The site on this target, the bacterial protein designated NADH:ubiquinone oxidoreductase, Na, posed a problem of mixed chemistry. Exposed hydrophobic side chains lay among charged residues and backbone groups, spread over helices and loops, and a nanobody had to accommodate them all on one face. Every structure here was predicted, and every binding outcome was computed from those structures rather than measured.

Target sequence: MQHKFLKYLLGWTLFCSSLSTWAFQAQQLVNDARSQIGKTLYYDPSYTKLSYPLGDVEISKGVCTDVVVRALRVQGIDLQQKIHEDMQKNFSAYPKKWGLKSTDKNIDHRRVPNIMTYFKRQGYQVNDQNYKAGDIVTWDLGQGLSHIGVISNKTTLIGQTPLVIHNIGRGTQENDLLYQYKITGHYRLPTHLGK

Starting nanobody: QVQLQESGGGLVQAGGSLRLSCAAAGRSLSDYATGWFRQAPGKEREFVGTMTRSGGGTYYADSVKGRFIISRDNAKNTVYLQMNSLKPEDTAVYYCAADNWPYIRTTTADYWGQGTQVTVSS

Backbone model:
């Protein structure tokens, strides 16, 4: 009667593990995208030969996809590597917009249509208009131009529209973009893929 | 200014294992991305592996993937490289690195240790 059950230790351990690791993948993605503000200052679409894995241009520069690529890398998801490996096995599933005959690990992850295809193939596509913080959204800017960004946990003061963390030409910024262009994709990564 | 000091290098037979340590002073390693590079004689320094600042992500060069494991002990302010199934081509000076960016970009880092020699005999 005076001895407490050891079952509390086992239950407490499992409960603590579940609480600490699973709750923050989306919030962490927002934080890691926002941390690029003031550091990625320019938009530069020049083709560049990159290291592999973790290949990147100078941090002060980037294109729209780099905001997402850089933020996901902090959580162990390197789209350069993930897309390269998936395209090597499944090249015919990816857009043929550029007339390519094989993969190019210098740029494949820096193309919005390739990221969209990869996320769809992983089952990350969201089919509603419920934009939550940490979601990834894509747009058609017109003239054959695609765009991508991260849905913020911040909103406009009036209308409560989620802000977007993205680089559309002036470096990484957090502003009101969500409904300014035609939305072409909506994606959410599951917490269990944080590795 | 974080200061890094590697230890644990030495001579080991092919197929063996070795654990490198990198002790930090001046700043907490939990504030940095950390990683390992290596340089064989007459070769350029090459990326081995990295752990993100949060500890949530690890990345390895293809030549070591599945054999090398990076870990960090924040209480000891130390990052480790466990090297298993060692091959003669793993022979190099191994450098600990840290970076203010949340992950190490594979070409360079902000802070470097002095290096420790690993020699794998056939």
């Amino acid at each position: 009667m005076q001895h407490k059950f050891l079952k509390y230790l086992l239950g407490w351990t499992l409960f603590c593990s579940s609480l600490s690791t699973w709750a923050f993948q989306a919030q962490q993605l927002v934080n890691d995208a926002r941390s690029q503000i003031g550091k990625t200052l320019y938009y530069d679409p020049s083709y560049t030969k990159l290291s592999y894995p973790l290949g990147d241009v100078e941090i002060s520069k980037g294109v729209c996809t780099d905001v997402v690529v850089r933020a996901l890398r902090v959580q162990g998801i390197d789209l350069q590597q993930k897309i390269h490996e998936d395209m090597q096995k499944n090249f015919s599933a990816y857009p043929k917009k550029w007339g390519l005959k094989s993969t190019d690990k210098n740029i494949d992850h820096r193309r919005v249509p390739n990221i969209m295809t990869y996320f769809k193939r992983q089952g990350y596509q969201v089919n509603d208009q419920n934009y939550k913080a940490g979601d990834i959204v894509t747009w058609d800017l017109g003239q054959g131009l695609s765009h991508i960004g991260v849905i913020s946990n911040k909103t406009t003061l009036i209308g409560q529209t989620p802000l977007v963390i993205h680089n559309i030409g002036r470096g990484t910024q957090e502003n009101d973009l969500l409904y300014q262009y035609k939305i072409t994709g909506h994606y959410r990564l599951p917490t269990h893929l944080g590795k | 200014q974080v200061q890094l000091q590697e230890s644990g290098g030495g001579l080991v037979q092919a197929g063996g294992s070795l654990r490198l340590s990198c002790a930090a002073a001046g700043r907490s390693l939990s504030d940095y991305a950390t990683g390992w590079f290596r340089q064989a004689p007459g070769k350029e320094r090459e990326f081995v592996g990295t752990m993100t600042r949060s500890g949530g992500g690890t990345y390895y060069a293809d030549s070591v993937k599945g054999r090398f494991i990076i870990s960090r002990d924040n209480a000891k302010n130390t990052v480790y490289l466990q090297m298993n199934s060692l091959k003669p081509e793993d022979t190099a000076v191994y450098y600990c690195a840290a970076d203010n960016w949340p992950y190490i970009r594979t070409t360079t880092a902000d802070y470097w240790g002095q290096g420790t020699q690993v020699t794998v005999s056939s």

Residues are numbered sequentially along each chain, without an antibody numbering scheme. Each variant was compared with the parent sequence, meaning the best design up to that point.

The first swap was T to V at position 52, in CDR2. The threonine lay against target V74 and hydrogen-bonded to its backbone. The predicted result was a large loss of binding relative to the parent sequence. Valine only grazed target R73 and V74, although binder F47 reached target P53 and binder K65 formed a salt bridge with target E85. Valine has threonine's shape without its hydroxyl, so the missing hydrogen bond probably mattered in this arrangement.

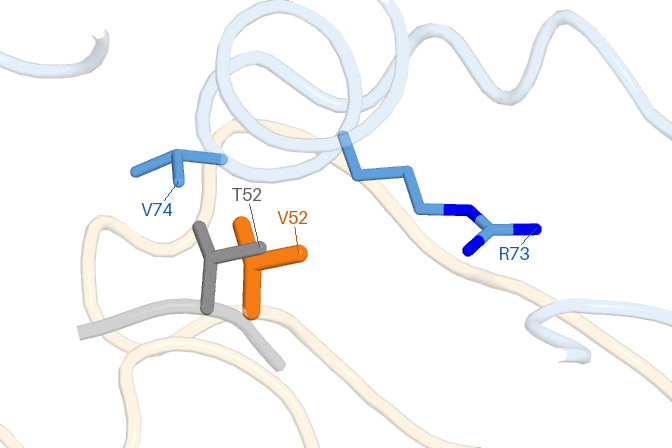
T to V at position 52 beside target R73 and V74, with the old side chain gray, the new one orange and target residues blue. Here and below, any dashes link polar atoms that lie close in one sampled model; the text goes by what most predictions agree on, which may be fewer bonds.

Next came I to V at position 104, in CDR3, where the isoleucine just brushed target L54. What this swap did in the model was reduce binding. Valine made no lasting target contact. Binder Y103 and R105 settled against target L54, while binder R105 left target I59 and binder T106 left target L54. The isoleucine may have helped to position its neighbors in the loop.

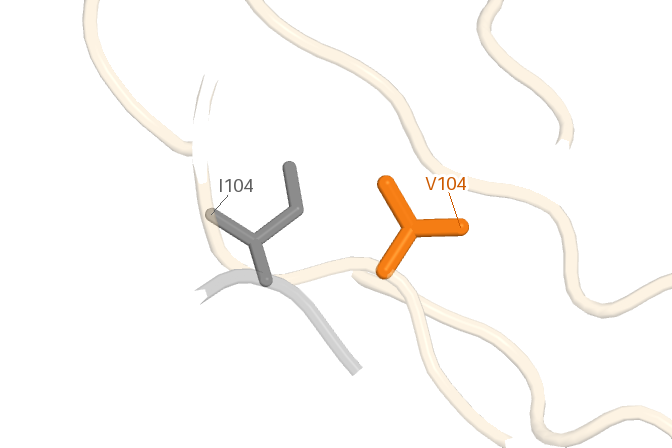
I to V at position 104, with no target residue near enough to be drawn.

Another variant took T to I at position 52, again replacing the residue that packed against and hydrogen-bonded to target V74. Put simply, this binder was predicted to stick less tightly. Isoleucine rested on target Q75 instead. Like valine, it could not supply the hydrogen bond, a likely cost in both cases.

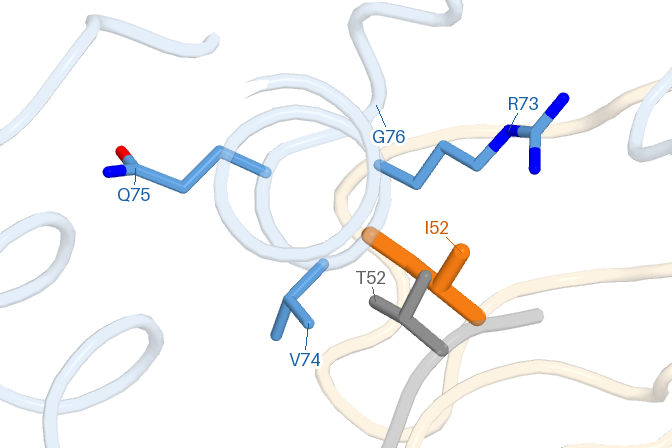
T to I at position 52, with target R73, V74, Q75 and G76.

T to P at position 106 changed a CDR3 residue that leaned on target L54. The computed result was a gain over the parent sequence, and the swap was carried forward. Proline kept that contact and added target S51, while binder Y103 also came to rest on target L54. A nonpolar ring suits an exposed leucine, and its restricted backbone may have steadied the loop.

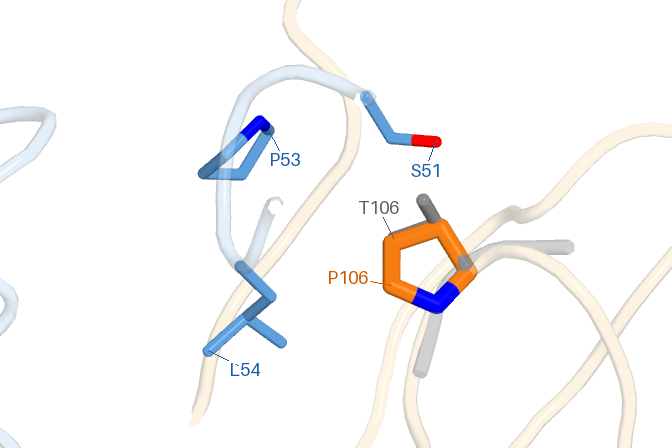
T to P at position 106, with target S51, P53 and L54.

Y to M at position 59 followed, in CDR2. The tyrosine lay across target L54, G76 and D78 and hydrogen-bonded to the backbone of target R73 and I77. This swap boosted predicted binding and joined P106 in the parent sequence. Methionine kept the packing without those hydrogen bonds. The binder's framework became involved: F47 met target P53, the Y60 backbone hydrogen-bonded to target Q81, and D62 came near the like charge of target E85. Meanwhile, binder T52, W101 and R105 lost their packing on target V74, K39 and I59, respectively. A slimmer, more flexible side chain may have let the nanobody settle into a better overall fit.

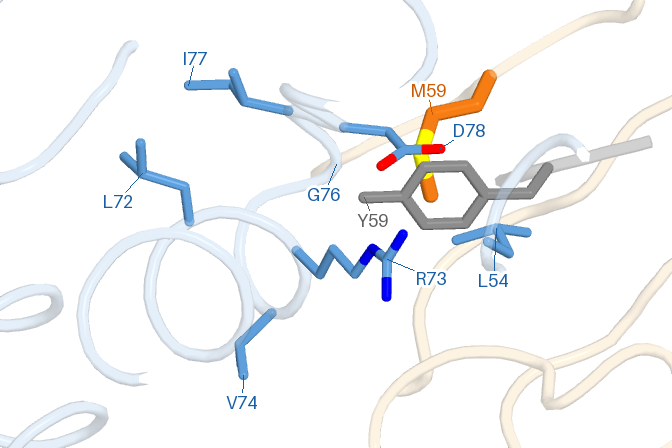
Y to M at position 59, with target residues including L54, R73, G76, I77 and D78.

G to R at position 55 put a long, charged side chain at a CDR2 position with no consistent target contact. Modelled binding stayed about the same, so the swap was not kept. Arginine lay against target Q28, and binder T52 regained its packing and backbone hydrogen bond with target V74. These added contacts did not translate into an advantage.

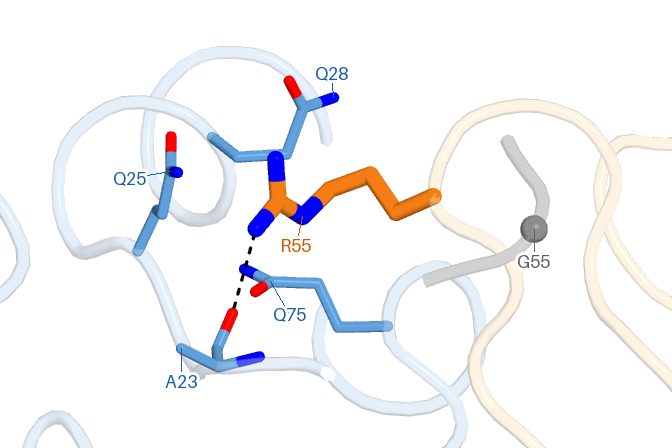
G to R at position 55, with the old binder laid onto the new pose and target A23, Q25, Q28 and Q75 drawn.

P to L at position 102 replaced a CDR3 proline that sat on target V74. The prediction was a loss relative to the parent sequence. Leucine still touched that valine, but the nanobody shifted. Binder T52 packed on target V74, and both it and binder S54 hydrogen-bonded to that residue's backbone. The framework contacts with target P53 and Q81 disappeared, as did the close approach to target E85. Proline's compact, constrained shape probably supported the earlier placement.

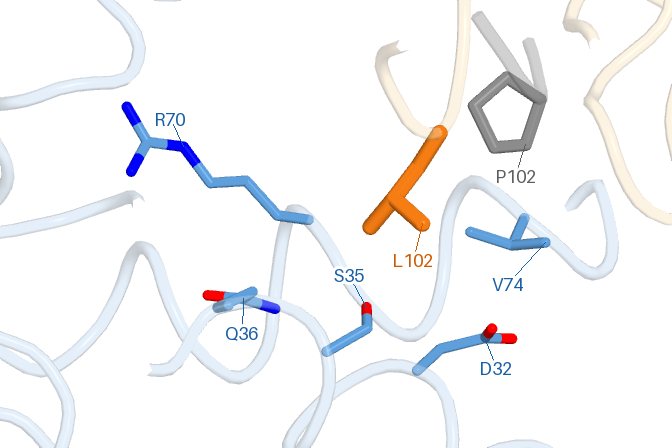
P to L at position 102, with target D32, S35, Q36, R70 and V74.

At the neighboring CDR3 residue, Y to K at position 103 exchanged a ring that lay against target R73 and V74. What this did was sharply reduce predicted binding. The variant could not be placed reliably on the target, so no new contacts could be assigned. Losing the broad aromatic surface was a likely cause, and a positive charge near target R70 and R73 may have added to it.

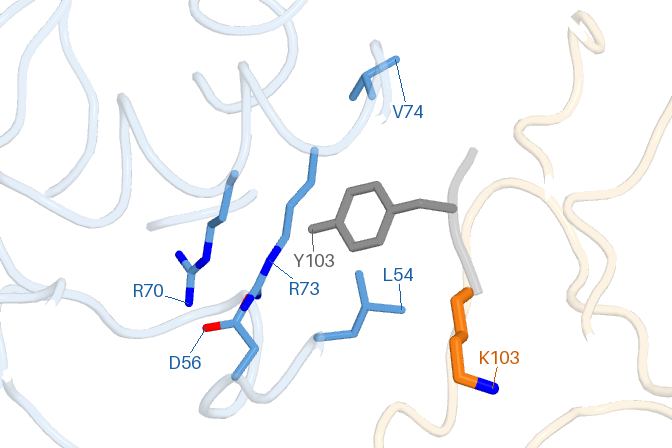
Y to K at position 103, with the variant laid onto the earlier design's pose near target L54, D56, R70, R73 and V74.

T to I at position 58 altered a CDR2 residue that only skimmed target G76. The variant was expected to stick about as tightly as before, and the threonine stayed. Isoleucine made a similarly faint contact with target W22, apparently too little for its hydrophobic surface to count.

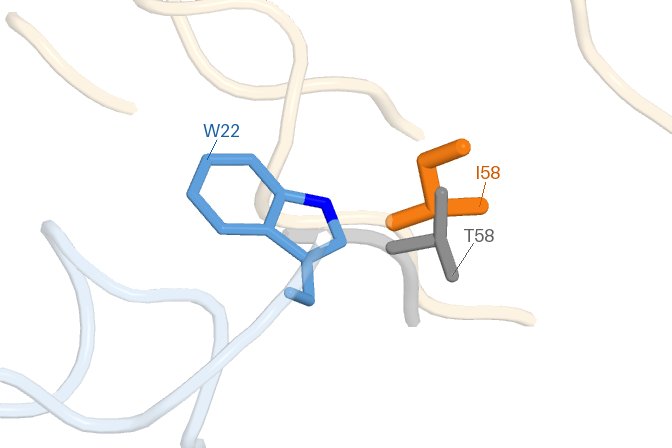
T to I at position 58, with target W22.

I to P at position 104 returned to the isoleucine in light contact with target L54. The computed result fell far below the parent sequence. Proline grazed target L54 and R73. Binder Y103 gained a hydrogen bond to target D56 and packing on target R70, but binder P102 came off target V74. As with valine here, the neighbors rearranged, suggesting that isoleucine mattered mainly for the shape of CDR3.

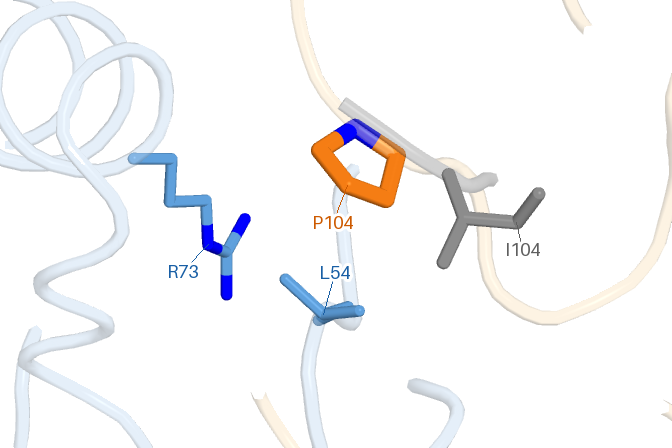
I to P at position 104, with target L54 and R73.

T to V at position 52 was then tried in the parent sequence carrying M59 and P106. Here the threonine only brushed target R73, V74, Q75 and G76, with no hydrogen bond. This time the swap improved predicted binding, and it was carried forward. Valine packed against target V74. The reversal probably reflected the changed setting: the hydroxyl had a partner in the starting design, but once it had none, a methyl group made a better neighbor for the target's valine.

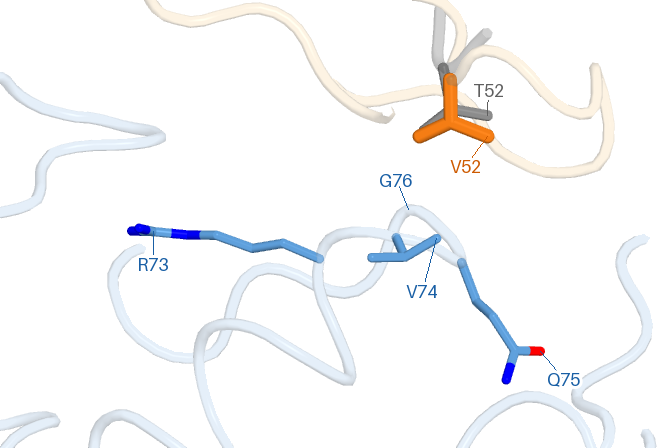
T to V at position 52, with target R73, V74, Q75 and G76.

Y to M at position 103 put a flexible, uncharged chain in place of the ring on target R73 and V74. This binder was predicted to stick much less tightly. Methionine touched target R73 but no longer packed on target V74. Since a neutral replacement also fared badly, charge alone was unlikely to explain the lysine result, and the ring's breadth seemed important.

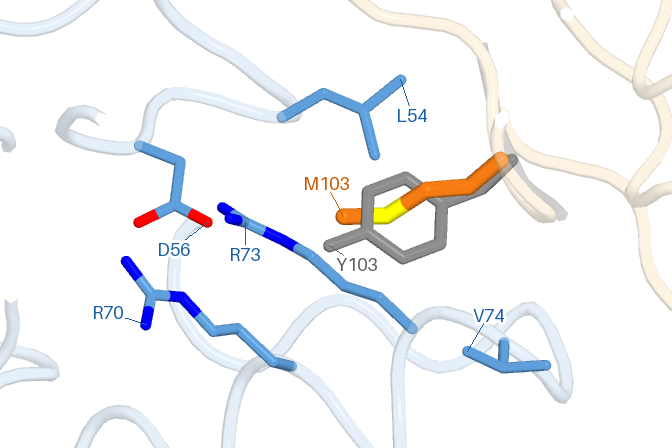
Y to M at position 103, with target L54, D56, R70, R73 and V74.

G to H at position 56 enlarged a CDR2 residue that scarcely reached target W22. The modelled result was rough parity with the parent sequence, which was retained. Histidine made only glancing contact with target W22 and Q75, while binder M59 traded target G76 for target P53 and Q81. There seemed to be room for a side chain here, but little for it to grip.

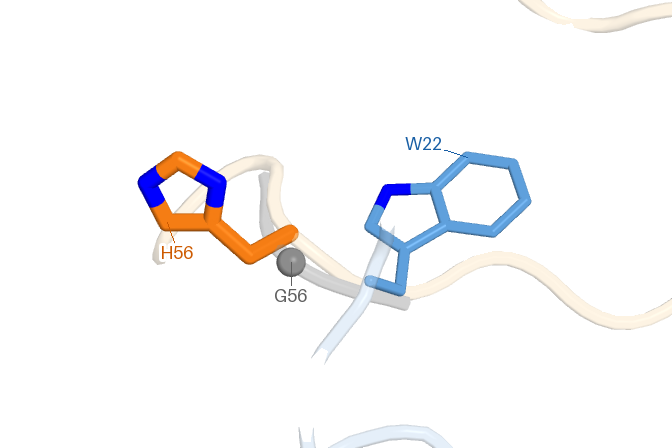
G to H at position 56, with target W22.

Y to P at position 103 again removed the ring from target R73 and V74. The effect was a steep drop in predicted binding, and no dependable binding arrangement emerged. Like lysine and methionine, proline lacked the aromatic face, and it may also have distorted the loop by following directly after binder P102.

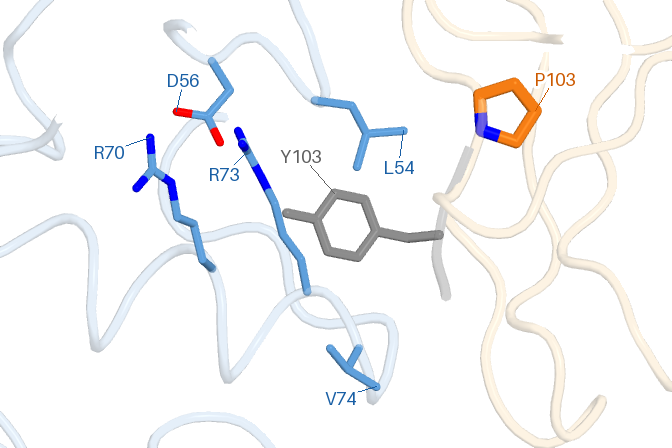
Y to P at position 103, with the variant laid onto the earlier design's pose near target L54, D56, R70, R73 and V74.

P to T at position 102 placed a small polar residue where proline rested on target V74. Put simply, the model had this variant holding on far less tightly. Threonine still packed on that valine, so the contacts did not explain the loss. Taken with the leucine variant, the result suggested that proline's constraint on the backbone mattered beyond the contact itself.

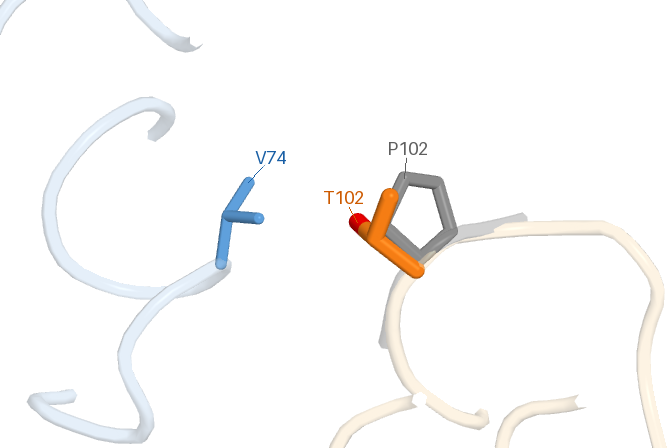
P to T at position 102, with target V74.

The best design overall combined T to V at position 52, Y to M at position 59 and T to P at position 106. It was predicted to bind far better than the starting nanobody, with a confidently modelled interface.

Final nanobody: QVQLQESGGGLVQAGGSLRLSCAAAGRSLSDYATGWFRQAPGKEREFVGTMVRSGGGTMYADSVKGRFIISRDNAKNTVYLQMNSLKPEDTAVYYCAADNWPYIRPTTADYWGQGTQVTVSS

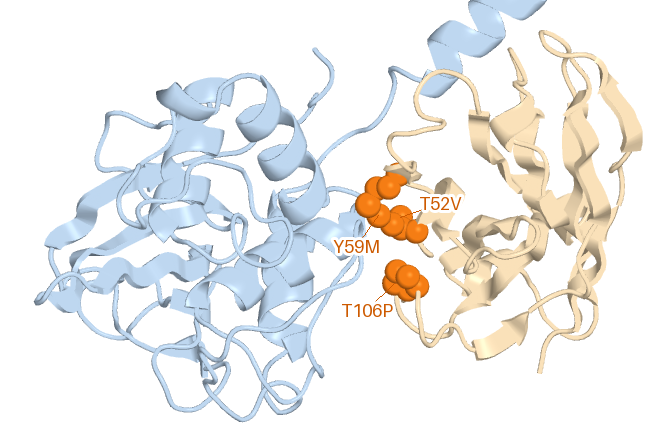
The whole final complex, with the target pale blue, the binder pale orange and the side chains that differ from the start as orange spheres.

The predictions favored close, largely nonpolar packing around target V74 and L54. Target V74 was covered by binder V52, P102 and Y103, with the tyrosine also lying on target R73. Target L54 was surrounded by binder F47, a flexible methionine at 59 and a proline at 106. Binder W101 rested on target I59, and the framework supplied polar contacts, from binder Y60 and D62 to target Q81 and from binder K65 to target E85, although none of these residues was varied.

The predictions argued against replacing the binder's aromatic ring at 103, its proline at 102 or its isoleucine at 104, even though that isoleucine made little contact. Larger side chains at binder positions 55, 56 and 58 brought no clear benefit. At binder position 52, the favored residue depended on the rest of the interface: threonine in the starting design, where it hydrogen-bonded to the target backbone, and valine once M59 and P106 were in place and that bond was gone.